The target is UPF0150 protein jhp_0960 from Helicobacter pylori.

Target sequence: MLINAVIEKDENGYFAFVPFLKGCVSQGKSYEEALRNIKEAIELYLGDLEADELAFLSKKNSVIAPIEIAFA

Starting minibinder sequence: SVDYGPLIDKFAGIVMDAVYEIQGKATVEAVFKFSKRINREMPEDFEAYRITDEKYVKMFEIAVNALQDSAKMTPAEVEKTLREKLEELFA

Folding the sequences together gives this model.
């Protein structure tokens, strides 16, 4: 199963969150730390879901599509 | 205009409960426990105040930073910064 996380640099380091999993968040002092932490947070989150919730989530189909905008 | 004071008070209260509980150790597990509590106790509040996904994520970012800061700041200092950031978010 692939789950998309967003990692943003802030004043305190790197903040990570998972749009599909509300409240699944982490913080790290580096990008690599934030990535490790969000993976662990996702594992905790998925482990707390009921079987039907997990089945519903696994049926979701999403892509990340870069969109180029002519902006000038 | 909307008075976000009650929303901020409830959210900040749960954050500060977590600050006292973690004793400066904002582990992934501690953040997960905090997030579960928010998602259990505040869904109706978020709906009533029409909190967008963007605001929701920013509230969590502010909260996680407060939990991290508790390792190096007193709870009073953490709460002051936390409330200032939340008020700025809804200003």
């Amino acid at each position: 199963m692939l789950i998309n996380a967003v990692i943003e640099k802030d004043e305190n380091g790197y903040f990570a969150f998972v749009p599909f999993l509300k409240g699944c968040v982490s913080q790290g002092k580096s990008y690599e730390e934030a990535l490790r932490n969000i993976k662990e947070a996702i594992e905790l989150y998925l482990g707390d879901l009921e079987a039907d919730e997990l089945a519903f989530l696994s049926k979701k189909n999403s892509v990340i599509a870069p969109i180029e905008i002519a902006f000038a | 205009s909307v008075d976000y004071g009650p929303l901020i008070d409830k959210f900040a209260g749960i954050v500060m409960d977590a600050v006292y509980e973690i004793q400066g150790k904002a582990t992934v597990e501690a953040v997960f426990k905090f997030s579960k509590r928010i998602n259990r106790e505040m869904p109706e509040d978020f709906e009533a105040y029409r909190i967008t996904d963007e605001k929701y994520v920013k509230m969590f970012e502010i909260a996680v930073n407060a939990l991290q800061d508790s390792a190096k700041m007193t709870p009073a200092e953490v709460e002051k910064t936390l409330r200032e950031k939340l008020e700025e978010l809804f200003a």

All structures and binding outcomes described here are predictions, and none has been measured.

## Mutant 1: F32H + E61Q

In the starting binder, the first baseline, Phe32 on helix 2 lies against target Leu44, Tyr45 and Asp48. Glu61 on helix 3 touches target Phe15 and sits near the acidic Glu8 and Asp10. Predicted association is favored over the baseline, and both mutations are carried forward. His32 keeps the Leu44 and Tyr45 contacts and hydrogen-bonds to Asp48, while Gln61 hydrogen-bonds to Asp10. Pairing these carboxylates with donors plausibly helps, although neither mutation is isolated.

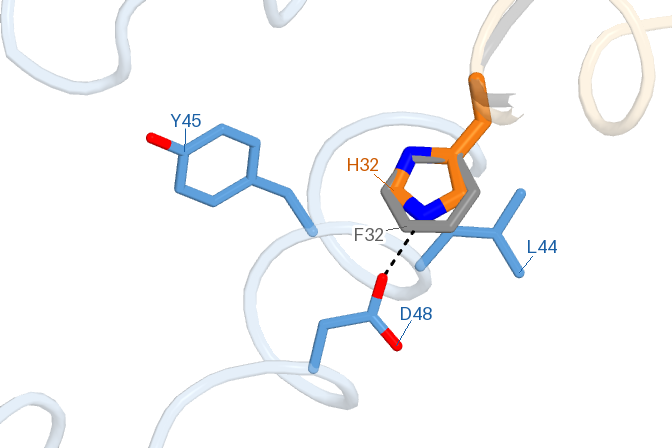
F32H, with the old side chain in gray, the new in orange, and target Leu44, Tyr45 and Asp48 in blue. Here and below, any dashes link polar atoms that lie close in one sampled model; the description keeps to bonds found in a majority of the models.

## Mutant 2: V28T + N39D + M73K

Binder Val28 contacts target Asn37, Glu40 and Ala41, Asn39 hydrogen-bonds to the target's Lys22 backbone, and loop residue Met73 has no stable contact. The predicted effect on binding is negative. Thr28 hydrogen-bonds to Glu40 but leaves Asn37. Asp39, lacking a side-chain donor, loses the backbone bond, and binder Ser35 and Tyr56 lose contacts with target Gly23. Loosening around this target loop may explain the decline.

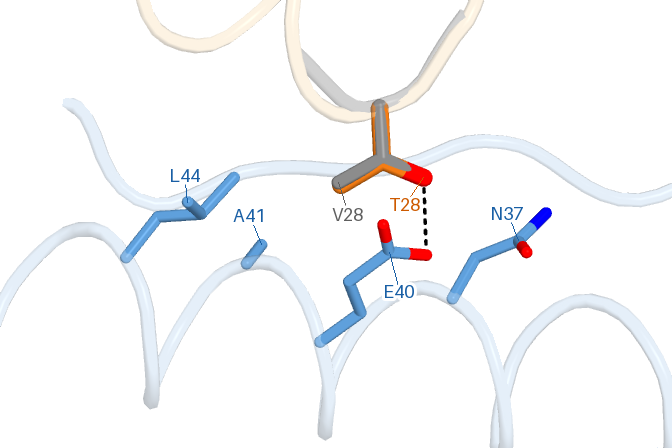
V28T beside target Asn37, Glu40, Ala41 and Leu44.

## Mutant 3: N39D + F60M + Q61K

Binder Asn39 bonds to target Lys22, Phe60 covers target Gly23 and Val25, and Gln61 meets target Asp10 and Phe15. This mutant is predicted to match the baseline in binding. Lys61 forms salt bridges with target Glu8 and Asp10, Met60 touches only Val25, and Asp39 again loses the backbone bond. Gains and losses may cancel.

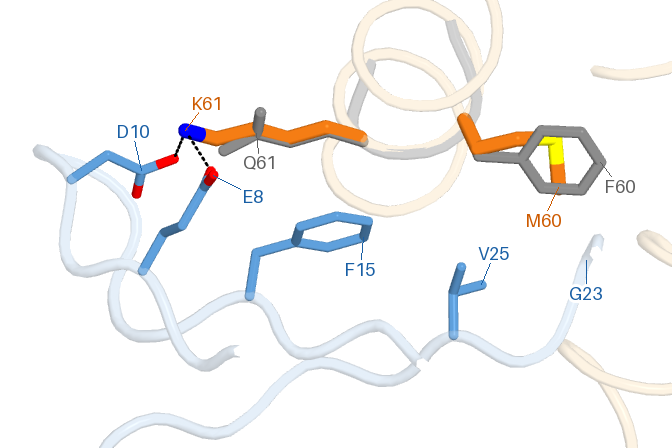
Q61K and F60M with target Glu8, Asp10, Phe15, Gly23 and Val25.

## Mutant 4: S35A + A63M

Binder Ser35 hydrogen-bonds to the backbone of target Gly23, whereas Ala63 has no lasting contact. The modeled hold on the target is unchanged. Ala35 still rests on Gly23, suggesting that the hydroxyl is dispensable, and Met63 does not engage the target.

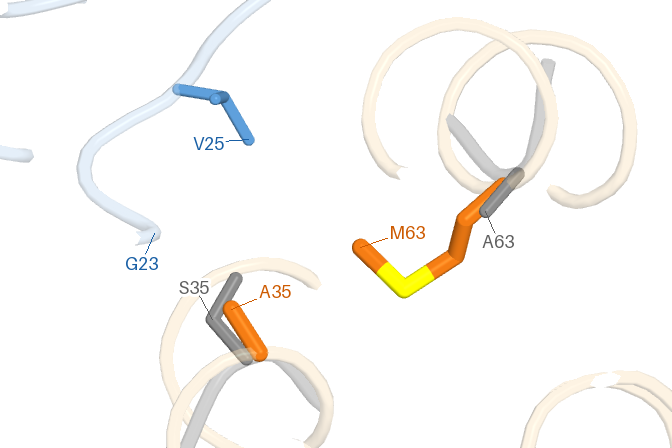
S35A and A63M with target Gly23 and Val25.

## Mutant 5: A26L + K58Q

Neither Ala26, in a binder loop, nor Lys58, on helix 3, consistently touches the target. The modeled complex suggests no change in binding. Leu26 reaches target Gln27 and binder Gln68 replaces Asn65 as that residue's hydrogen-bond partner, apparently without net benefit.

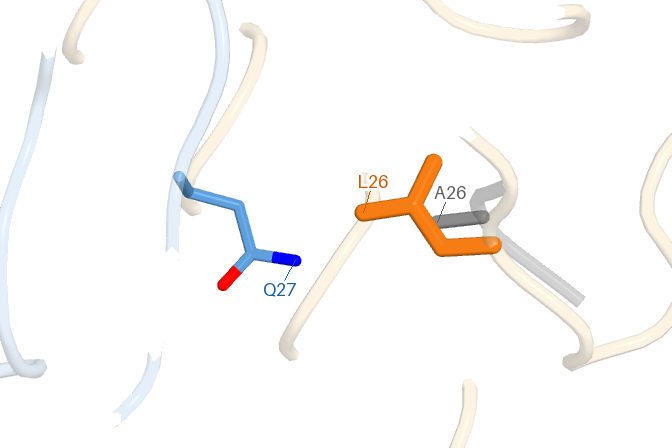
A26L beside target Gln27.

## Mutant 6: V28H + Q68L

Binder Val28 sits against the target helix at Asn37, Glu40 and Ala41, and Gln68 contacts target Gln27. Binding is expected to decrease sharply relative to the baseline. His28 hydrogen-bonds to Asn37 and Glu40 but gives up Ala41. Leu68 stays on Gln27, while binder Asn65 loses contacts with target Asn12 and Gln27. The larger polar ring may fit the helix poorly, but Leu68 could also be responsible.

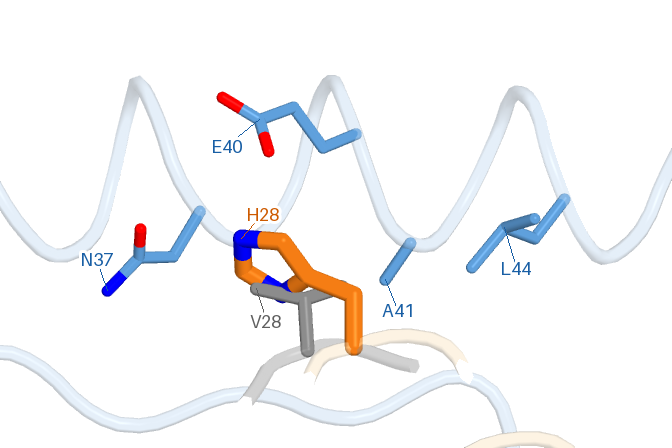
V28H beside target Asn37, Glu40, Ala41 and Leu44.

## Mutant 7: S35H + Q61F + V64T

Binder Ser35 bonds to target Gly23, Gln61 bonds to target Asp10, and Val64 touches target Phe15. Predicted association is strongly disfavored relative to the baseline. The binder cannot be placed reliably, so contacts offer no explanation. Crowding at Gly23, loss of a donor for Asp10 and added polarity beside Phe15 are all possible causes.

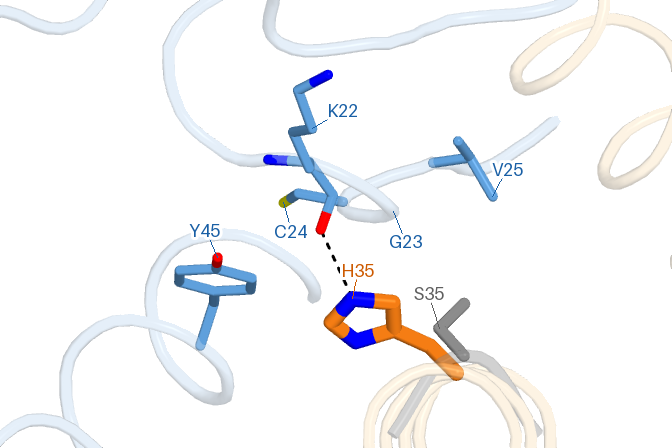
S35H with target Lys22, Gly23, Cys24, Val25 and Tyr45.

## Mutant 8: V28T + K36R + F60M

Binder Val28 contacts the target helix, Lys36 forms a salt bridge with target Asp48, and Phe60 spans target Gly23 and Val25. The computed effect on binding is neutral. Thr28 bonds to target Glu40 while retaining Ala41, Arg36 preserves the salt bridge, and Met60 keeps Val25. Threonine, shaped like valine, seems tolerable here, so V28T alone may not account for mutant 2.

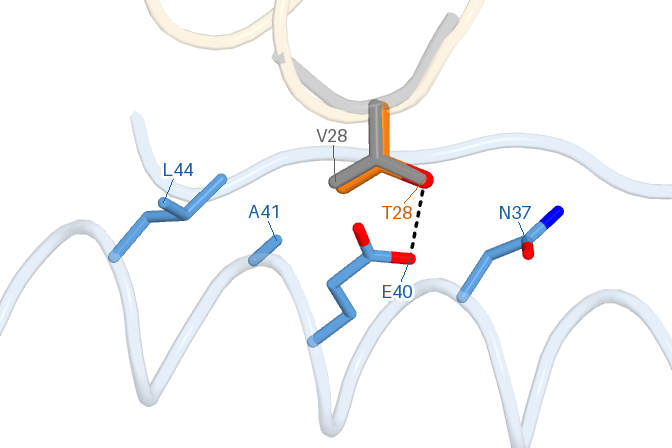
V28T with target Asn37, Glu40, Ala41 and Leu44.

## Mutant 9: A12V + V31I

Binder Ala12 on helix 1 has no regular target partner, and Val31 on helix 2 only grazes target Val25. The mutant equals the baseline in predicted binding. The longer Ile31 meets Val25 more fully, apparently to little effect, and Val12 remains uninvolved.

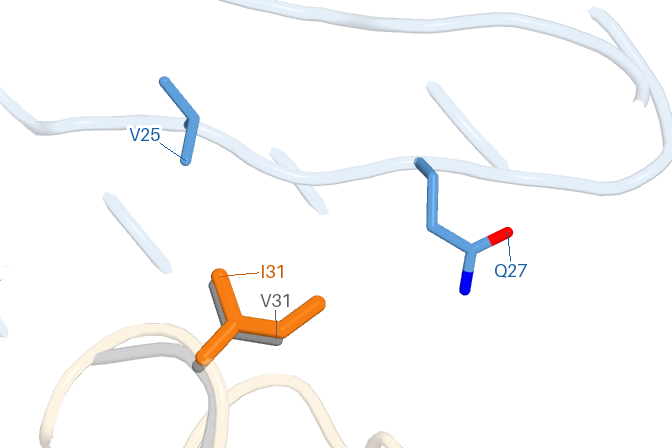
V31I beside target Val25 and Gln27.

## Mutant 10: F60I + V64R

Binder Phe60 rests on target Gly23 and Val25, and Val64, one turn along helix 3, rests on target Phe15. The predicted hold on the target loosens greatly. No dependable binding arrangement emerges. A long, charged arginine probably suits this nonpolar patch poorly, though the branched Ile60 may contribute.

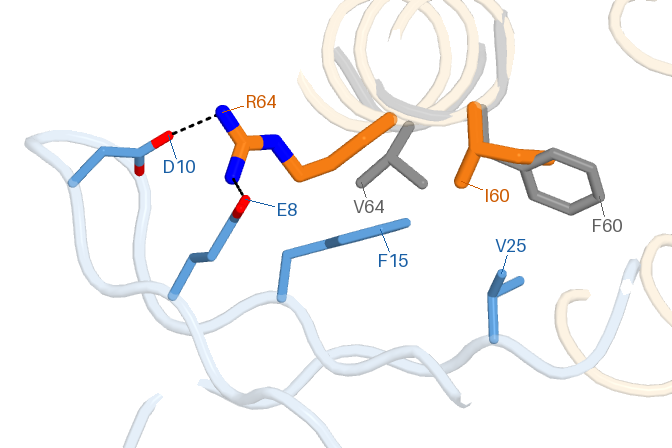
V64R and F60I with target Glu8, Asp10, Phe15 and Val25, the old binder superimposed on the new placement.

## Mutant 11: S35A + F60M

Binder Ser35 and Phe60 both contact target Gly23, and Phe60 also reaches target Val25. The modeled complex suggests tighter binding, and this mutant becomes the baseline. Ala35 lies against Gly23 and Met60 against Val25. A small residue paired with a flexible one may settle better on this surface, although no added contact explains the gain. Each appeared earlier in neutral mutants, so the benefit seems to depend on context.

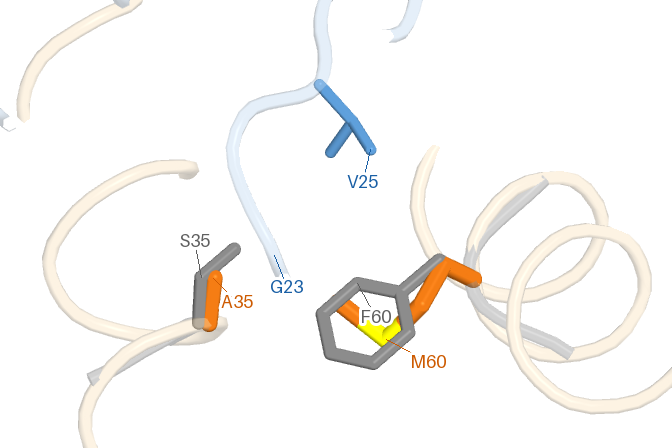
F60M and S35A with target Gly23 and Val25.

## Mutant 12: Q61E + Q68V

Binder Gln61 bonds to target Asp10 and touches Phe15, while Gln68 contacts target Gln27. Binding is expected to stay level with the baseline. Glu61 returns a negative charge to the vicinity of target Glu8 and Asp10, and Val68 retains Gln27. Either the repulsion is mild or valine offsets it.

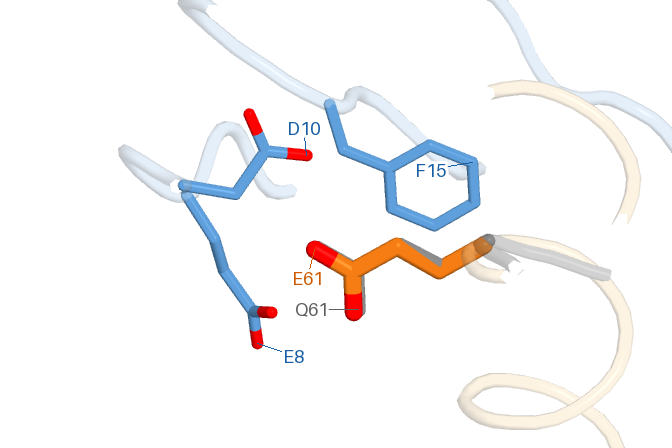
Q61E beside target Glu8, Asp10 and Phe15.

## Mutant 13: D3N + K58Q + Q68V

Binder Asp3 and Lys58 lack stable target contacts, and Gln68 lies against target Gln27. Predicted association is slightly favored over the baseline, and all three mutations are carried forward. Only Val68 touches the target, still at Gln27. A compact side chain may suit that strand, but the contacts do not reveal the source of the small gain.

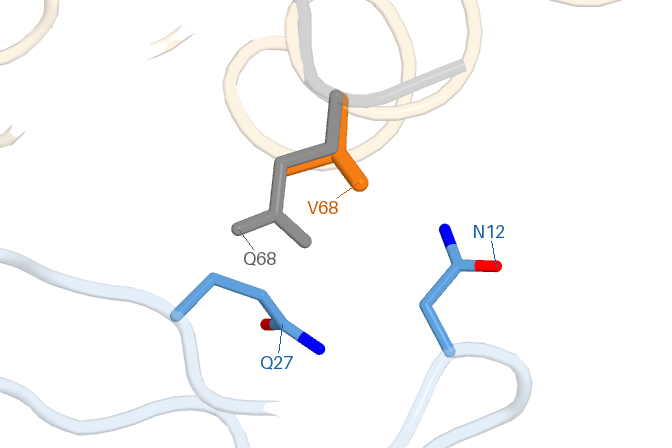
Q68V beside target Asn12 and Gln27.

## Mutant 14: N39Q + V64W

Binder Asn39 bonds to the backbone of target Lys22, and Val64 contacts target Phe15. The predicted effect on binding is strongly negative. The complex is too uncertain for contacts to be assigned. Tryptophan may be too bulky beside Phe15, and the longer Gln39 may misplace its amide.

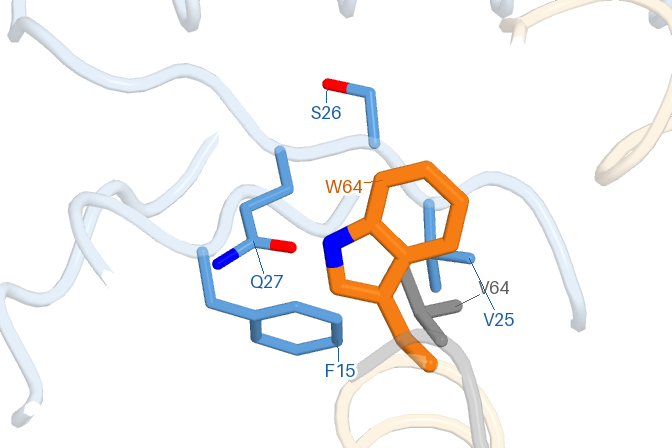
V64W with target Phe15, Val25, Ser26 and Gln27.

## Mutant 15: A63M + M73K

Binder Ala63 and Met73 make no persistent contact with the target. The mutant is predicted to bind as well as the baseline. Neither new side chain joins the interface. Nearby nonpolar contacts rearrange, with binder Val64 moving from target Phe15 to Val25 and Gln27 and binder Val57 taking up Phe15, apparently an even exchange.

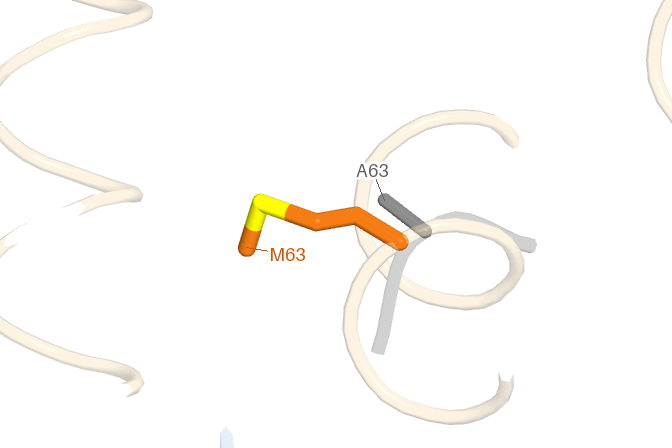
A63M, with no target residue near enough to be drawn.

## Mutant 16: E29K + A63M

Binder Glu29 on helix 2 only brushes target Leu44, and Ala63 has no steady partner. The computed hold on the target is unchanged. Lys29 and Met63 remain equally peripheral, which probably explains why even a charge reversal is tolerated.

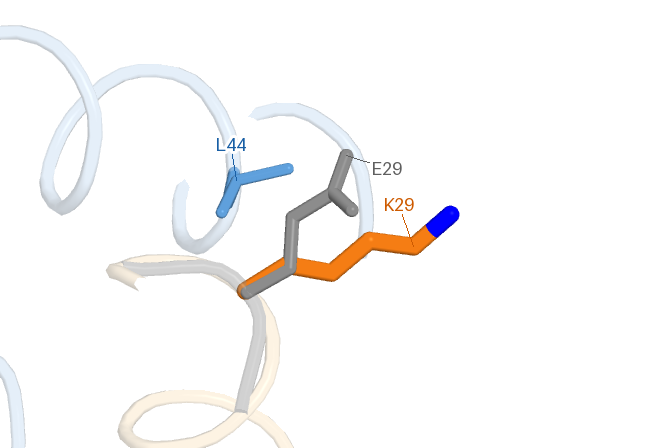
E29K beside target Leu44.

## Mutant 17: D17E + K85R

Binder Asp17 on helix 1 lies outside the interface, and Lys85 on helix 4 forms a salt bridge with target Glu11. The modeled complex suggests unaltered binding. Arg85 keeps the bridge and Glu17 gains no contact, consistent with both mutations conserving charge.

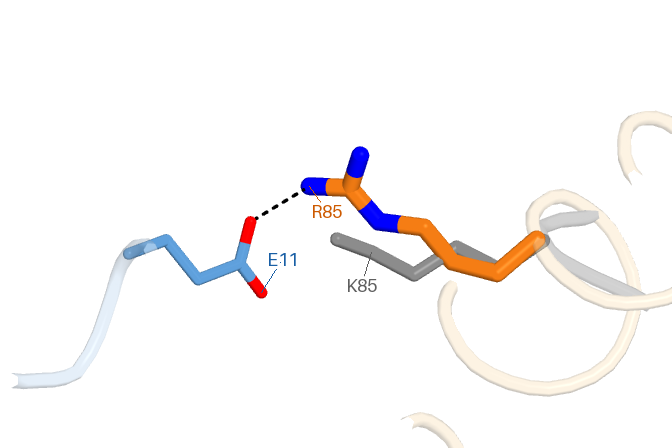
K85R beside target Glu11.

## Mutant 18: K36Y + V68L

Binder Lys36 pairs with target Asp48, and Val68 touches target Gln27. Binding is expected to decrease relative to the baseline. Tyr36 contacts Asp48 without a salt bridge, and Leu68 extends to target Asn12. Helix 2 appears to shift, as binder His32 reaches target Ser26 and Asn37 while binder Val28 leaves target Glu40 and Ala41. The lost charge pair is a plausible cause, although Leu68 also occurs in mutant 6.

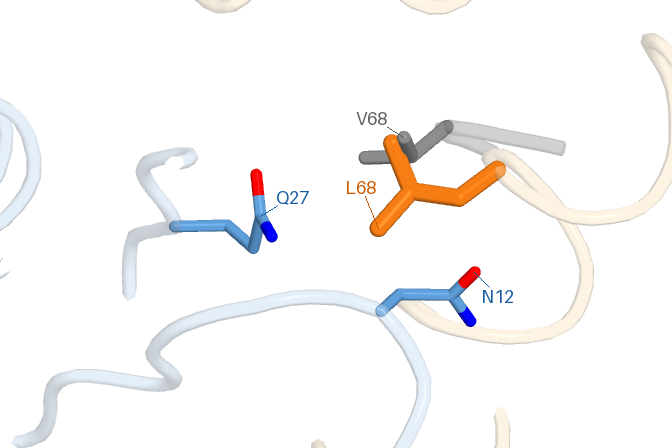
V68L beside target Asn12 and Gln27.

## Final design and target preferences

The best design is mutant 13, which carries D3N + F32H + S35A + K58Q + F60M + E61Q + Q68V and is predicted to bind far better than the starting binder.

Final sequence: SVNYGPLIDKFAGIVMDAVYEIQGKATVEAVHKFAKRINREMPEDFEAYRITDEKYVQMMQIAVNALVDSAKMTPAEVEKTLREKLEELFA

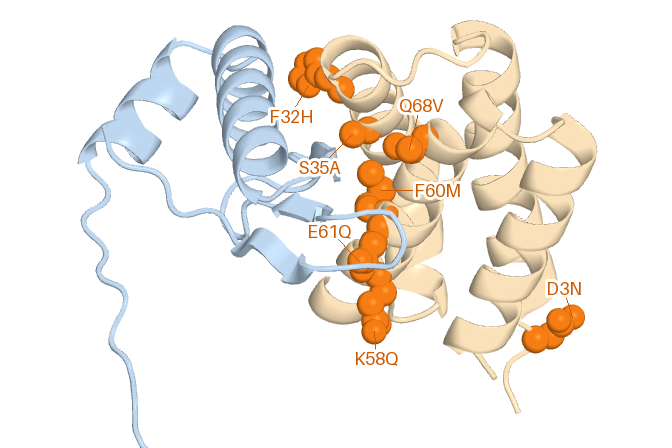
The final complex, with the target in pale blue, the binder in pale orange and side chains that differ from the start as orange spheres.

Binder helices 2 and 3 carry most of the interface. Against the target helix, the predictions favor compact Val28 at Ala41, His32 to cover Leu44 and Tyr45 while hydrogen-bonding to Asp48, and lysine or arginine at position 36 to pair with the same aspartate. Around target Lys22, Gly23 and Val25, they favor small Ala35 together with flexible Met60, supported by the backbone bond from Asn39, the salt bridge from Asp53 and the ring of Tyr56.

On the target's strands, the favored binder residues are small and nonpolar: Val57 at Phe17, Val64 at Phe15 and, tentatively, Val68 at Gln27. The largely acidic target stretch from Glu8 to Asn12 is met by hydrogen-bonding Gln61 and Asn65 and a positive charge at binder position 85.

The predictions argue most against replacing binder Val64 with a polar, charged or bulky residue, since every such mutant fares far worse. They also caution against histidine at 28 or 35, tyrosine at 36, leucine at 68 and replacing Asn39, although all of these were tested only alongside other mutations. Changes away from the interface, and added contacts in themselves, bring little predicted benefit.